Substitutions in a nanobody designed against a Lactarius akahatsu protein

The target was the DRBM domain-containing protein from Lactarius akahatsu, possibly a single domain of it: MSCPVDPVRDLNNYLQGHSRGNLTTLLSWETTQQGPPHQVMHYATAKFQGQGIGYGNGLSKGMAKAMATAEALQYLRQMYPN

The starting nanobody, numbered sequentially along its chain, was: QVQLVESGGGLVQAGGSLRLSCAASGSILRITLMGWYRQAPGKQREVVATSFEDGTTLYADSVKGRFTISRDNDKNTVDLQMNNLKPEDTADYYCRAFIEDLSGIPRGYWGQGTQVTVSS

Computed backbone of the complex, before any changes:
Amino acid sequence: MSCPVDPVRDLNNYLQGHSRGNLTTLLSWETTQQGPPHQVMHYATAKFQGQGIGYGNGLSKGMAKAMATAEALQYLRQMYPN
Amino acid sequence: QVQLVESGGGLVQAGGSLRLSCAASGSILRITLMGWYRQAPGKQREVVATSFEDGTTLYADSVKGRFTISRDNDKNTVDLQMNNLKPEDTADYYCRAFIEDLSGIPRGYWGQGTQVTVSS
Repeated sequence: MSCPVDPVRDLNNYLQGHSRGNLTTLLSWETTQQGPPHQVMHYATAKFQGQGIGYGNGLSKGMAKAMATAEALQYLRQMYPN
Repeated sequence: QVQLVESGGGLVQAGGSLRLSCAASGSILRITLMGWYRQAPGKQREVVATSFEDGTTLYADSVKGRFTISRDNDKNTVDLQMNNLKPEDTADYYCRAFIEDLSGIPRGYWGQGTQVTVSS
């Protein structure tokens, strides 16, 4: 079985692959949850230098974080194309 | 209910200009990010321009010097002025925003999209 898609790893690999591994220290995630006990929804914002650059939600914290990270990777690819 | 509505798309000759606008409406407490993505046929959606909460802006390399993003926090709008348009700018353009309603939880919203076609 191949590993599932892992946007956090993909983001870290991208920054390391462009000799920008020190930029990973500028990444952070904030998560919250809301909803009734039987249907809790998780929300995540990926931040770079304190700026929200990705958003996700899902039925698990991991899913929300993964979605937020995938969007953040798109922004970081533009900031650091090489 | 929070909504993003785009306008301003259309057909334009290469070298021409268009101005896209996106308005956020509803019970809005705070907007932290507003920007534009685009998706050409057969391609992944990509970031075009972003206005961050602290006022910094980001542009895709392919549009720098030709596109200008501007944001009006009083009207909750973000505009994209597109000059010197090229056929490769042809795409569906989407508004993206992170918005807190009265719950205080930031959520991501997409507009419905507006088509831009640049003919040679």

All structures and binding changes described here were computed rather than measured.

The first mutant, G108V, was predicted to be detrimental to binding. In the starting design, which served as the template, Gly108 of CDR3 only grazed the target's Tyr55. With valine there, no reliable pose emerged. Glycine takes little room and allows unusual backbone angles, and a branched side chain may have compromised either property.

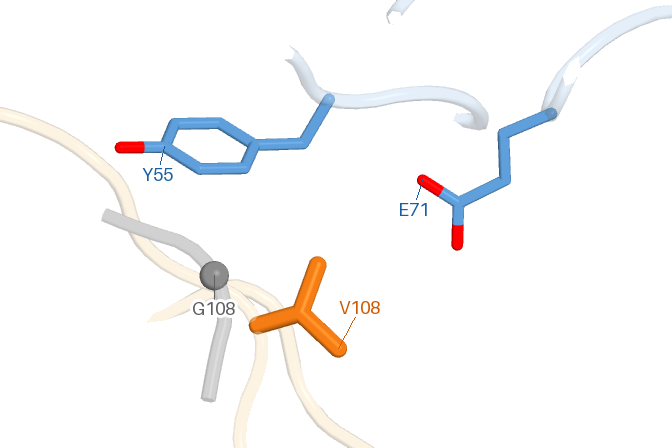
G108V near the target's Tyr55 and Glu71, with the old side chain in gray, the new one in orange and target residues in blue. These views use one predicted model apiece and draw its polar contacts as dashes; the text goes by what most predictions agree on, which may be fewer bonds.

After F98Y, the modelled interface was plausibly as stable as before. Phe98 in CDR3 lay against the target's Gly52, Ile53, Gly54, Tyr55 and Glu71, whereas tyrosine packed only on Tyr55. The binder also lost the hydrogen bond from Tyr37 to the target's Glu71 and the packing of Leu58 on its Tyr75. These losses apparently cost little, and the template kept phenylalanine.

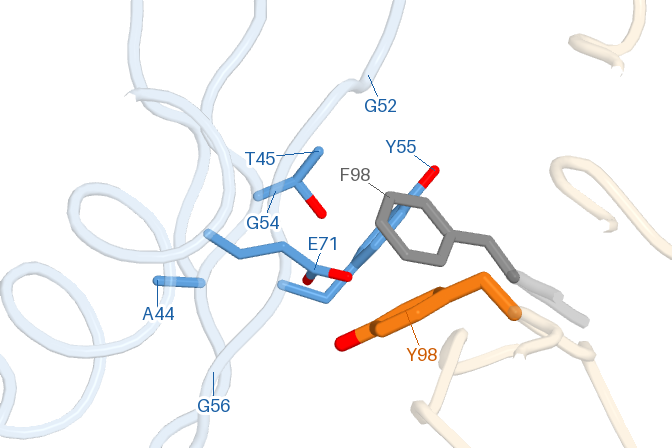
F98Y with the target's Gly52, Gly54, Tyr55 and Glu71 among the residues shown.

F52T was predicted to roughly preserve affinity. The CDR2 residue Phe52 rested on the target's Gln51, Ile53 and Tyr75, a surface that the small, polar threonine would be expected to cover less well. The mutant had no dependable pose, so its apparent tolerance was uncertain and could not be traced to contacts. The substitution was not adopted.

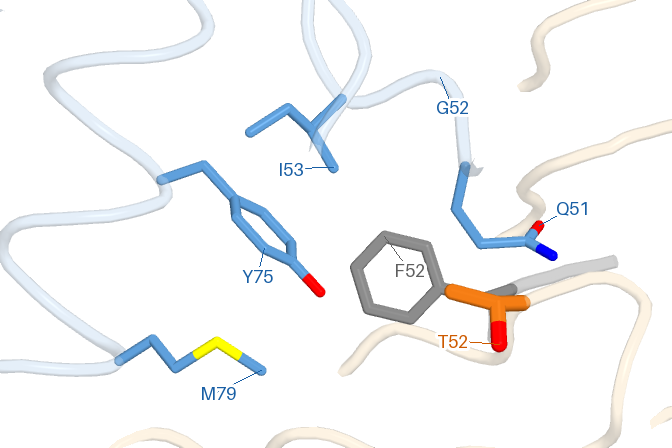
F52T beside the target's Gln51, Ile53 and Tyr75.

In predicted binding, the G108E mutant was impaired. It put a charged side chain where the binder's glycine had just brushed the target's Tyr55, and the complex could not be modelled with confidence. Since neutral valine had also fared poorly, the loss of glycine seemed a likelier cause than the charge.

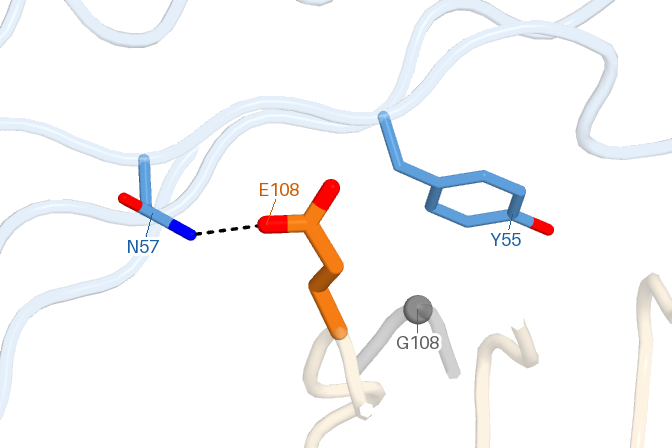
G108E near the target's Tyr55 and Asn57.

As far as computed binding went, L33M was highly beneficial. Leu33 in CDR1 made marginal contact with the target's Gly52, Ile53 and Tyr75, and methionine stayed only lightly in touch with Gly52. Elsewhere, the binder's Val47 gained packing on the target's Met79 and Leu58 on its Tyr80, while Phe52 stopped packing on Tyr75. The unbranched, flexible methionine may have let the surrounding surfaces settle together, since its own contacts did not explain the gain. This mutant became the template.

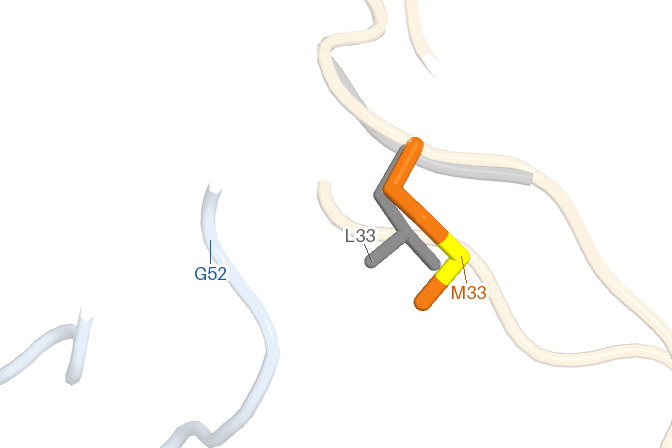
L33M by the target's Gly52, with the old binder laid onto the new pose.

R96I left the predicted interface much less stable. Arg96 in CDR3 formed a salt bridge with Glu71 on a target helix. Isoleucine is shorter and offers a carboxylate neither a positive charge nor a side-chain hydrogen bond. No trustworthy pose was found, consistent with the charge pair helping to anchor the binder.

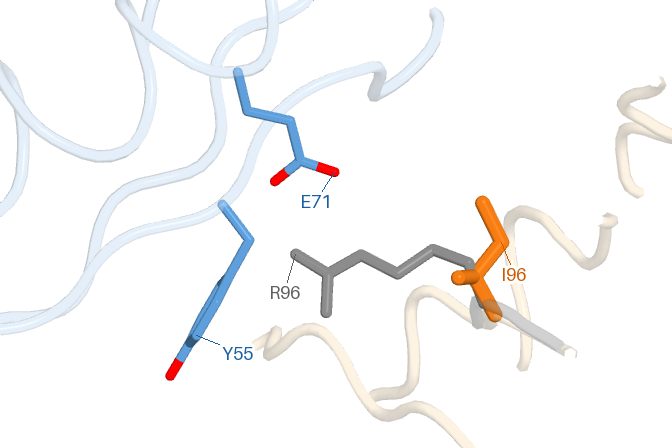
R96I near the target's Tyr55 and Glu71, with the mutant laid onto the earlier design's pose.

R107M came out as affinity-preserving in the prediction. This CDR3 arginine donated a hydrogen bond to the target's Gln34 and packed on its Tyr55. Methionine gave up the bond but kept the packing, suggesting that a long side chain against the ring was enough here. The template retained arginine.

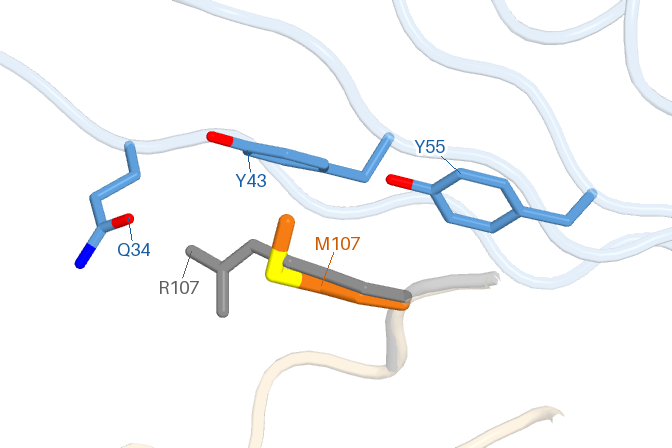
R107M with the target's Gln34, Tyr43 and Tyr55.

Binding-wise, the G108Y mutant was predicted to be severely impaired. An aromatic ring might in principle have turned the glycine's slight contact with the target's Tyr55 into stacking, but no convincing pose resulted. As with valine and glutamate, this part of CDR3 seemed unable to accommodate the added side chain.

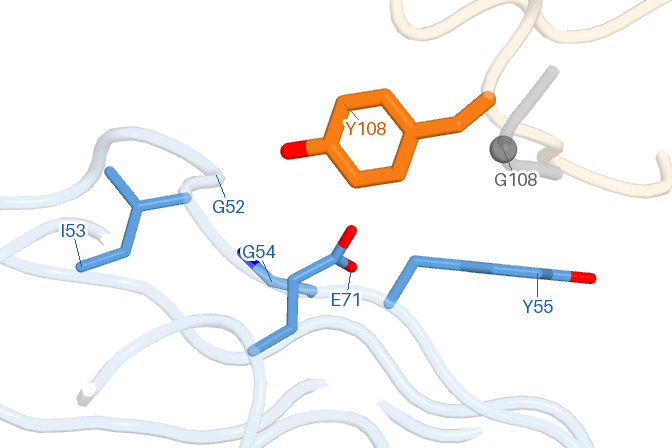
G108Y beside the target's Gly52 to Tyr55 and Glu71.

For binding to the target, R96H was computed to be strongly detrimental. Histidine still reached the target's Glu71, but through a hydrogen bond in place of arginine's salt bridge. Because histidine is shorter and mostly uncharged at neutral pH, the result suggested that a polar contact alone could not replace arginine's charge and reach.

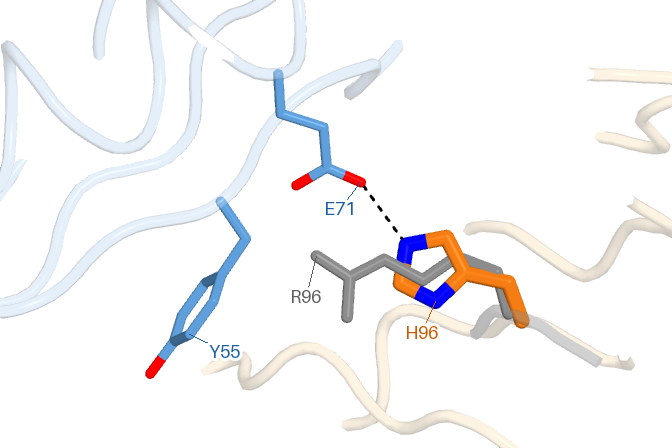
R96H with the target's Tyr55 and Glu71.

With P106I, the modelled interface was plausibly far more stable. Pro106 in CDR3 skimmed the target's Thr32, Tyr43, Thr45 and Tyr55. Isoleucine made similarly light contacts, with Glu30 taking the place of Thr32. Farther away, the binder's framework residue Asp61 began to pack on the target's Pro81, and Leu58 left its Tyr80. Removing proline's backbone constraint may have helped the loop fit the target's strands, though the contacts alone gave no clear reason. The new template carried L33M/P106I.

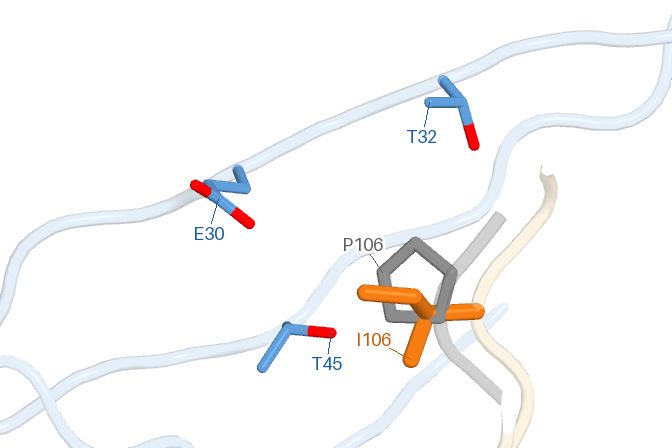
P106I near the target's Glu30, Thr32 and Thr45.

F98N was predicted to lower affinity sharply. In this template, Phe98 covered the target strand from Gly52 to Tyr55, where the glycines leave backbone accessible to a flat ring. The smaller, polar asparagine only grazed Gly52 and Tyr55, and the binder's Asp61 came off the target's Pro81. Leaving the strand uncovered was the likely cost.

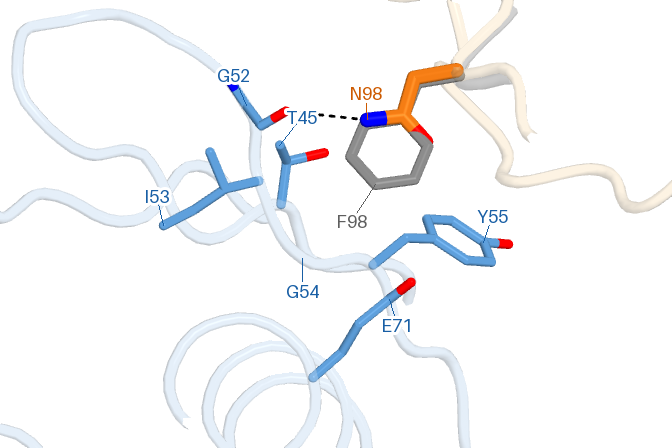
F98N over the target's Gly52 to Tyr55, with Thr45 and Glu71.

Predicted binding of the S103N mutant was essentially unchanged. Serine and asparagine at this CDR3 position both made only glancing contact with the target's Gln34, as might be expected of small polar residues at the edge of an interface. The binder's Asp61 again lost its packing on the target's Pro81, which suggested that this contact mattered little. Serine stayed in the template.

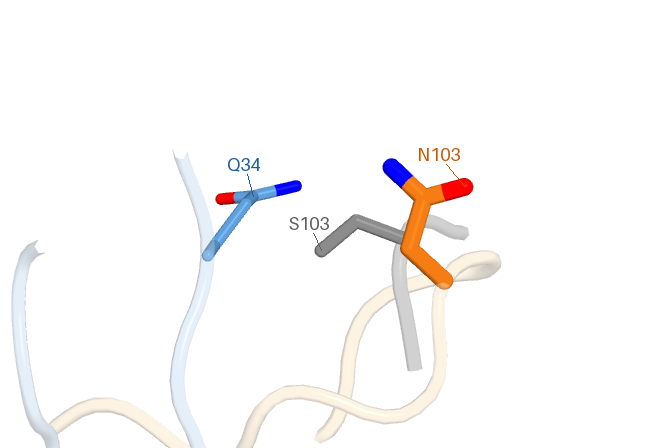
S103N beside the target's Gln34.

As for binding the target, F98I was predicted to be very detrimental. Isoleucine replaced the ring's packing along the strand with faint contacts to the target's Thr45, Gly52, Gly54 and Tyr55, and the Asp61 contact with the target's Pro81 disappeared. Hydrophobicity alone appeared insufficient, probably because a branched side chain cannot lie flat across the strand.

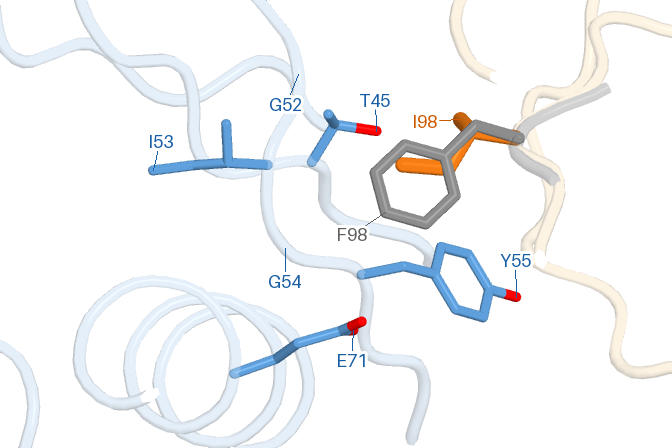
F98I against the target's Thr45, Gly52 to Tyr55 and Glu71.

The computed interface after R96N was far less stable. Asparagine, short and neutral, lost the salt bridge to the target's Glu71 and made no lasting contact of its own. The pose shifted. The binder's Thr32 gained a hydrogen bond to the target's Tyr55, Tyr37 packed on Gln78, and Val47 traded its backbone hydrogen bond to Gln78 for one joining the two backbones. Meanwhile, the binder's Arg45 lost its backbone hydrogen bond to the target's Gln74, and Leu58 left Tyr75. The new contacts evidently did not compensate, supporting a role for Arg96 in positioning the binder.

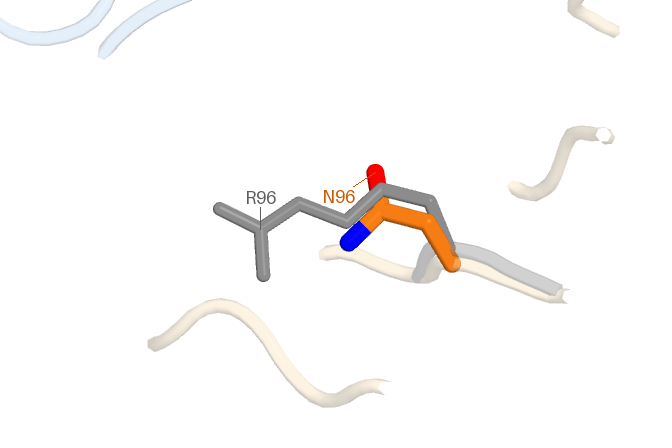
R96N with the old binder laid onto the new pose, where no target residue is close enough to be drawn.

I105Y was modelled as strongly affinity-lowering. Ile105 in CDR3 nestled against the target's Gln34 and Tyr43, whereas tyrosine packed on the target's Thr32 instead. The binder's Glu46 gained a hydrogen bond to the target's Gln78, and Asp61 lost contact with Pro81. The larger, rigid ring probably did not fit the spot that isoleucine had filled.

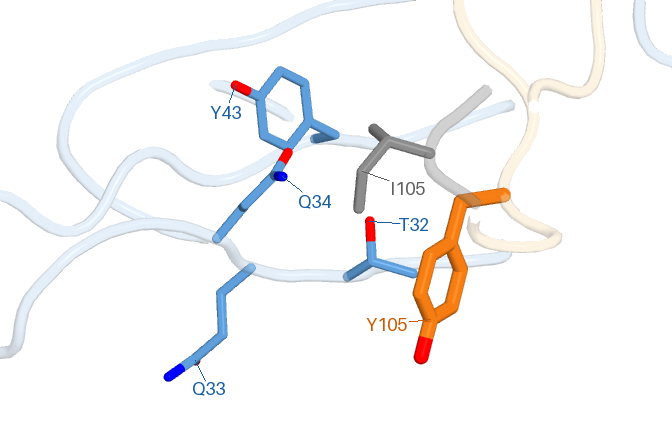
I105Y with the target's Thr32, Gln33, Gln34 and Tyr43.

In terms of expected binding, the F98H mutant was greatly impaired. Histidine still packed on the target's Ile53, Gly54 and Tyr55, but no longer on Gly52. The binder also lost the hydrogen bond from Thr50 to the target's Tyr75, along with the packing of Asp61 on Pro81 and of Arg107 on Tyr43. Given that tyrosine had been tolerated on the starting template, this position seemed to need a six-membered aromatic ring, with histidine's being too small or too polar.

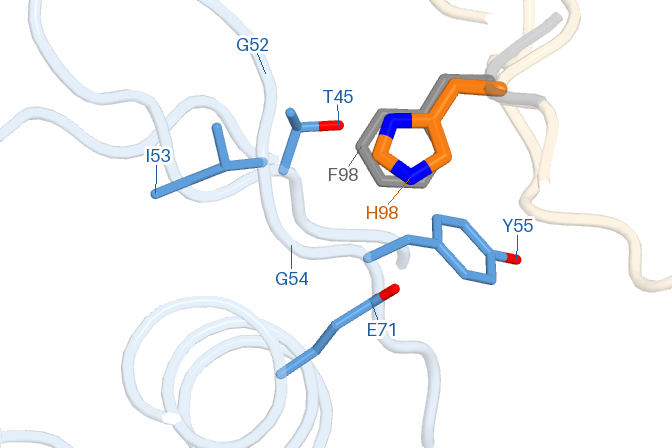
F98H over the target's Gly52 to Tyr55, with Thr45 and Glu71.

As far as predicted binding went, G108F was heavily detrimental. Replacing the glycine that skirted the target's Tyr55 again left no reliable pose. Phenylalanine lacks tyrosine's hydroxyl yet fared similarly, pointing to crowding or lost backbone freedom rather than polarity, although no dependable structure was available to confirm either.

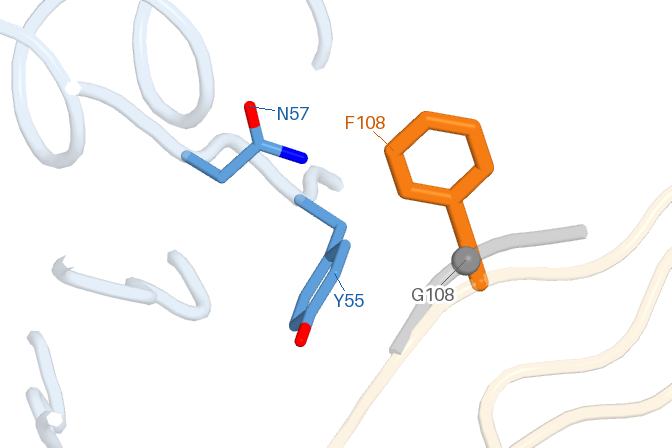
G108F near the target's Tyr55 and Asn57.

The best design overall was L33M/P106I, with a confidently modelled interface and far better predicted binding than the start: QVQLVESGGGLVQAGGSLRLSCAASGSILRITMMGWYRQAPGKQREVVATSFEDGTTLYADSVKGRFTISRDNDKNTVDLQMNNLKPEDTADYYCRAFIEDLSGIIRGYWGQGTQVTVSS

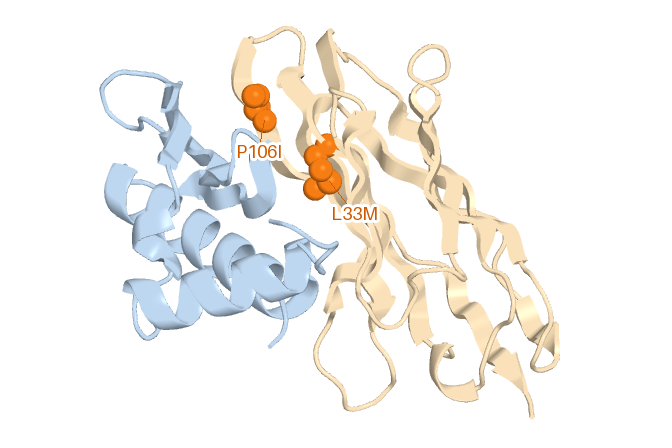
The whole final complex, with the target in pale blue, the binder in pale orange and the side chains that differ from the start as orange spheres.

For this target, the predictions favored a binder that paired a long, positive side chain with the target's Glu71 and laid a broad aromatic ring over its Gly52 to Tyr55. Arg96 and Phe98 filled these roles. Shorter, neutral residues at 96 were costly, as were asparagine, isoleucine and histidine at 98. The predictions also favored a compact hydrophobic residue at 105, against the target's Gln34 and Tyr43, and glycine at 108, where every replacement tried did worse.

Around this core, the binder's Arg45, Val47, Thr50 and Leu58 met the target helix from Gln74 to Met79, while Phe52 and Asp54 engaged the target's Gln51. Of these, only Phe52 was varied, with an uncertain result. Positions 103 and 107 tolerated the substitutions tried. The predicted gains came from methionine at 33 and isoleucine at 106, both in only light contact with the target, so the predictions favored preserving the central charge pair and ring while adjusting the hydrophobic residues at their margins.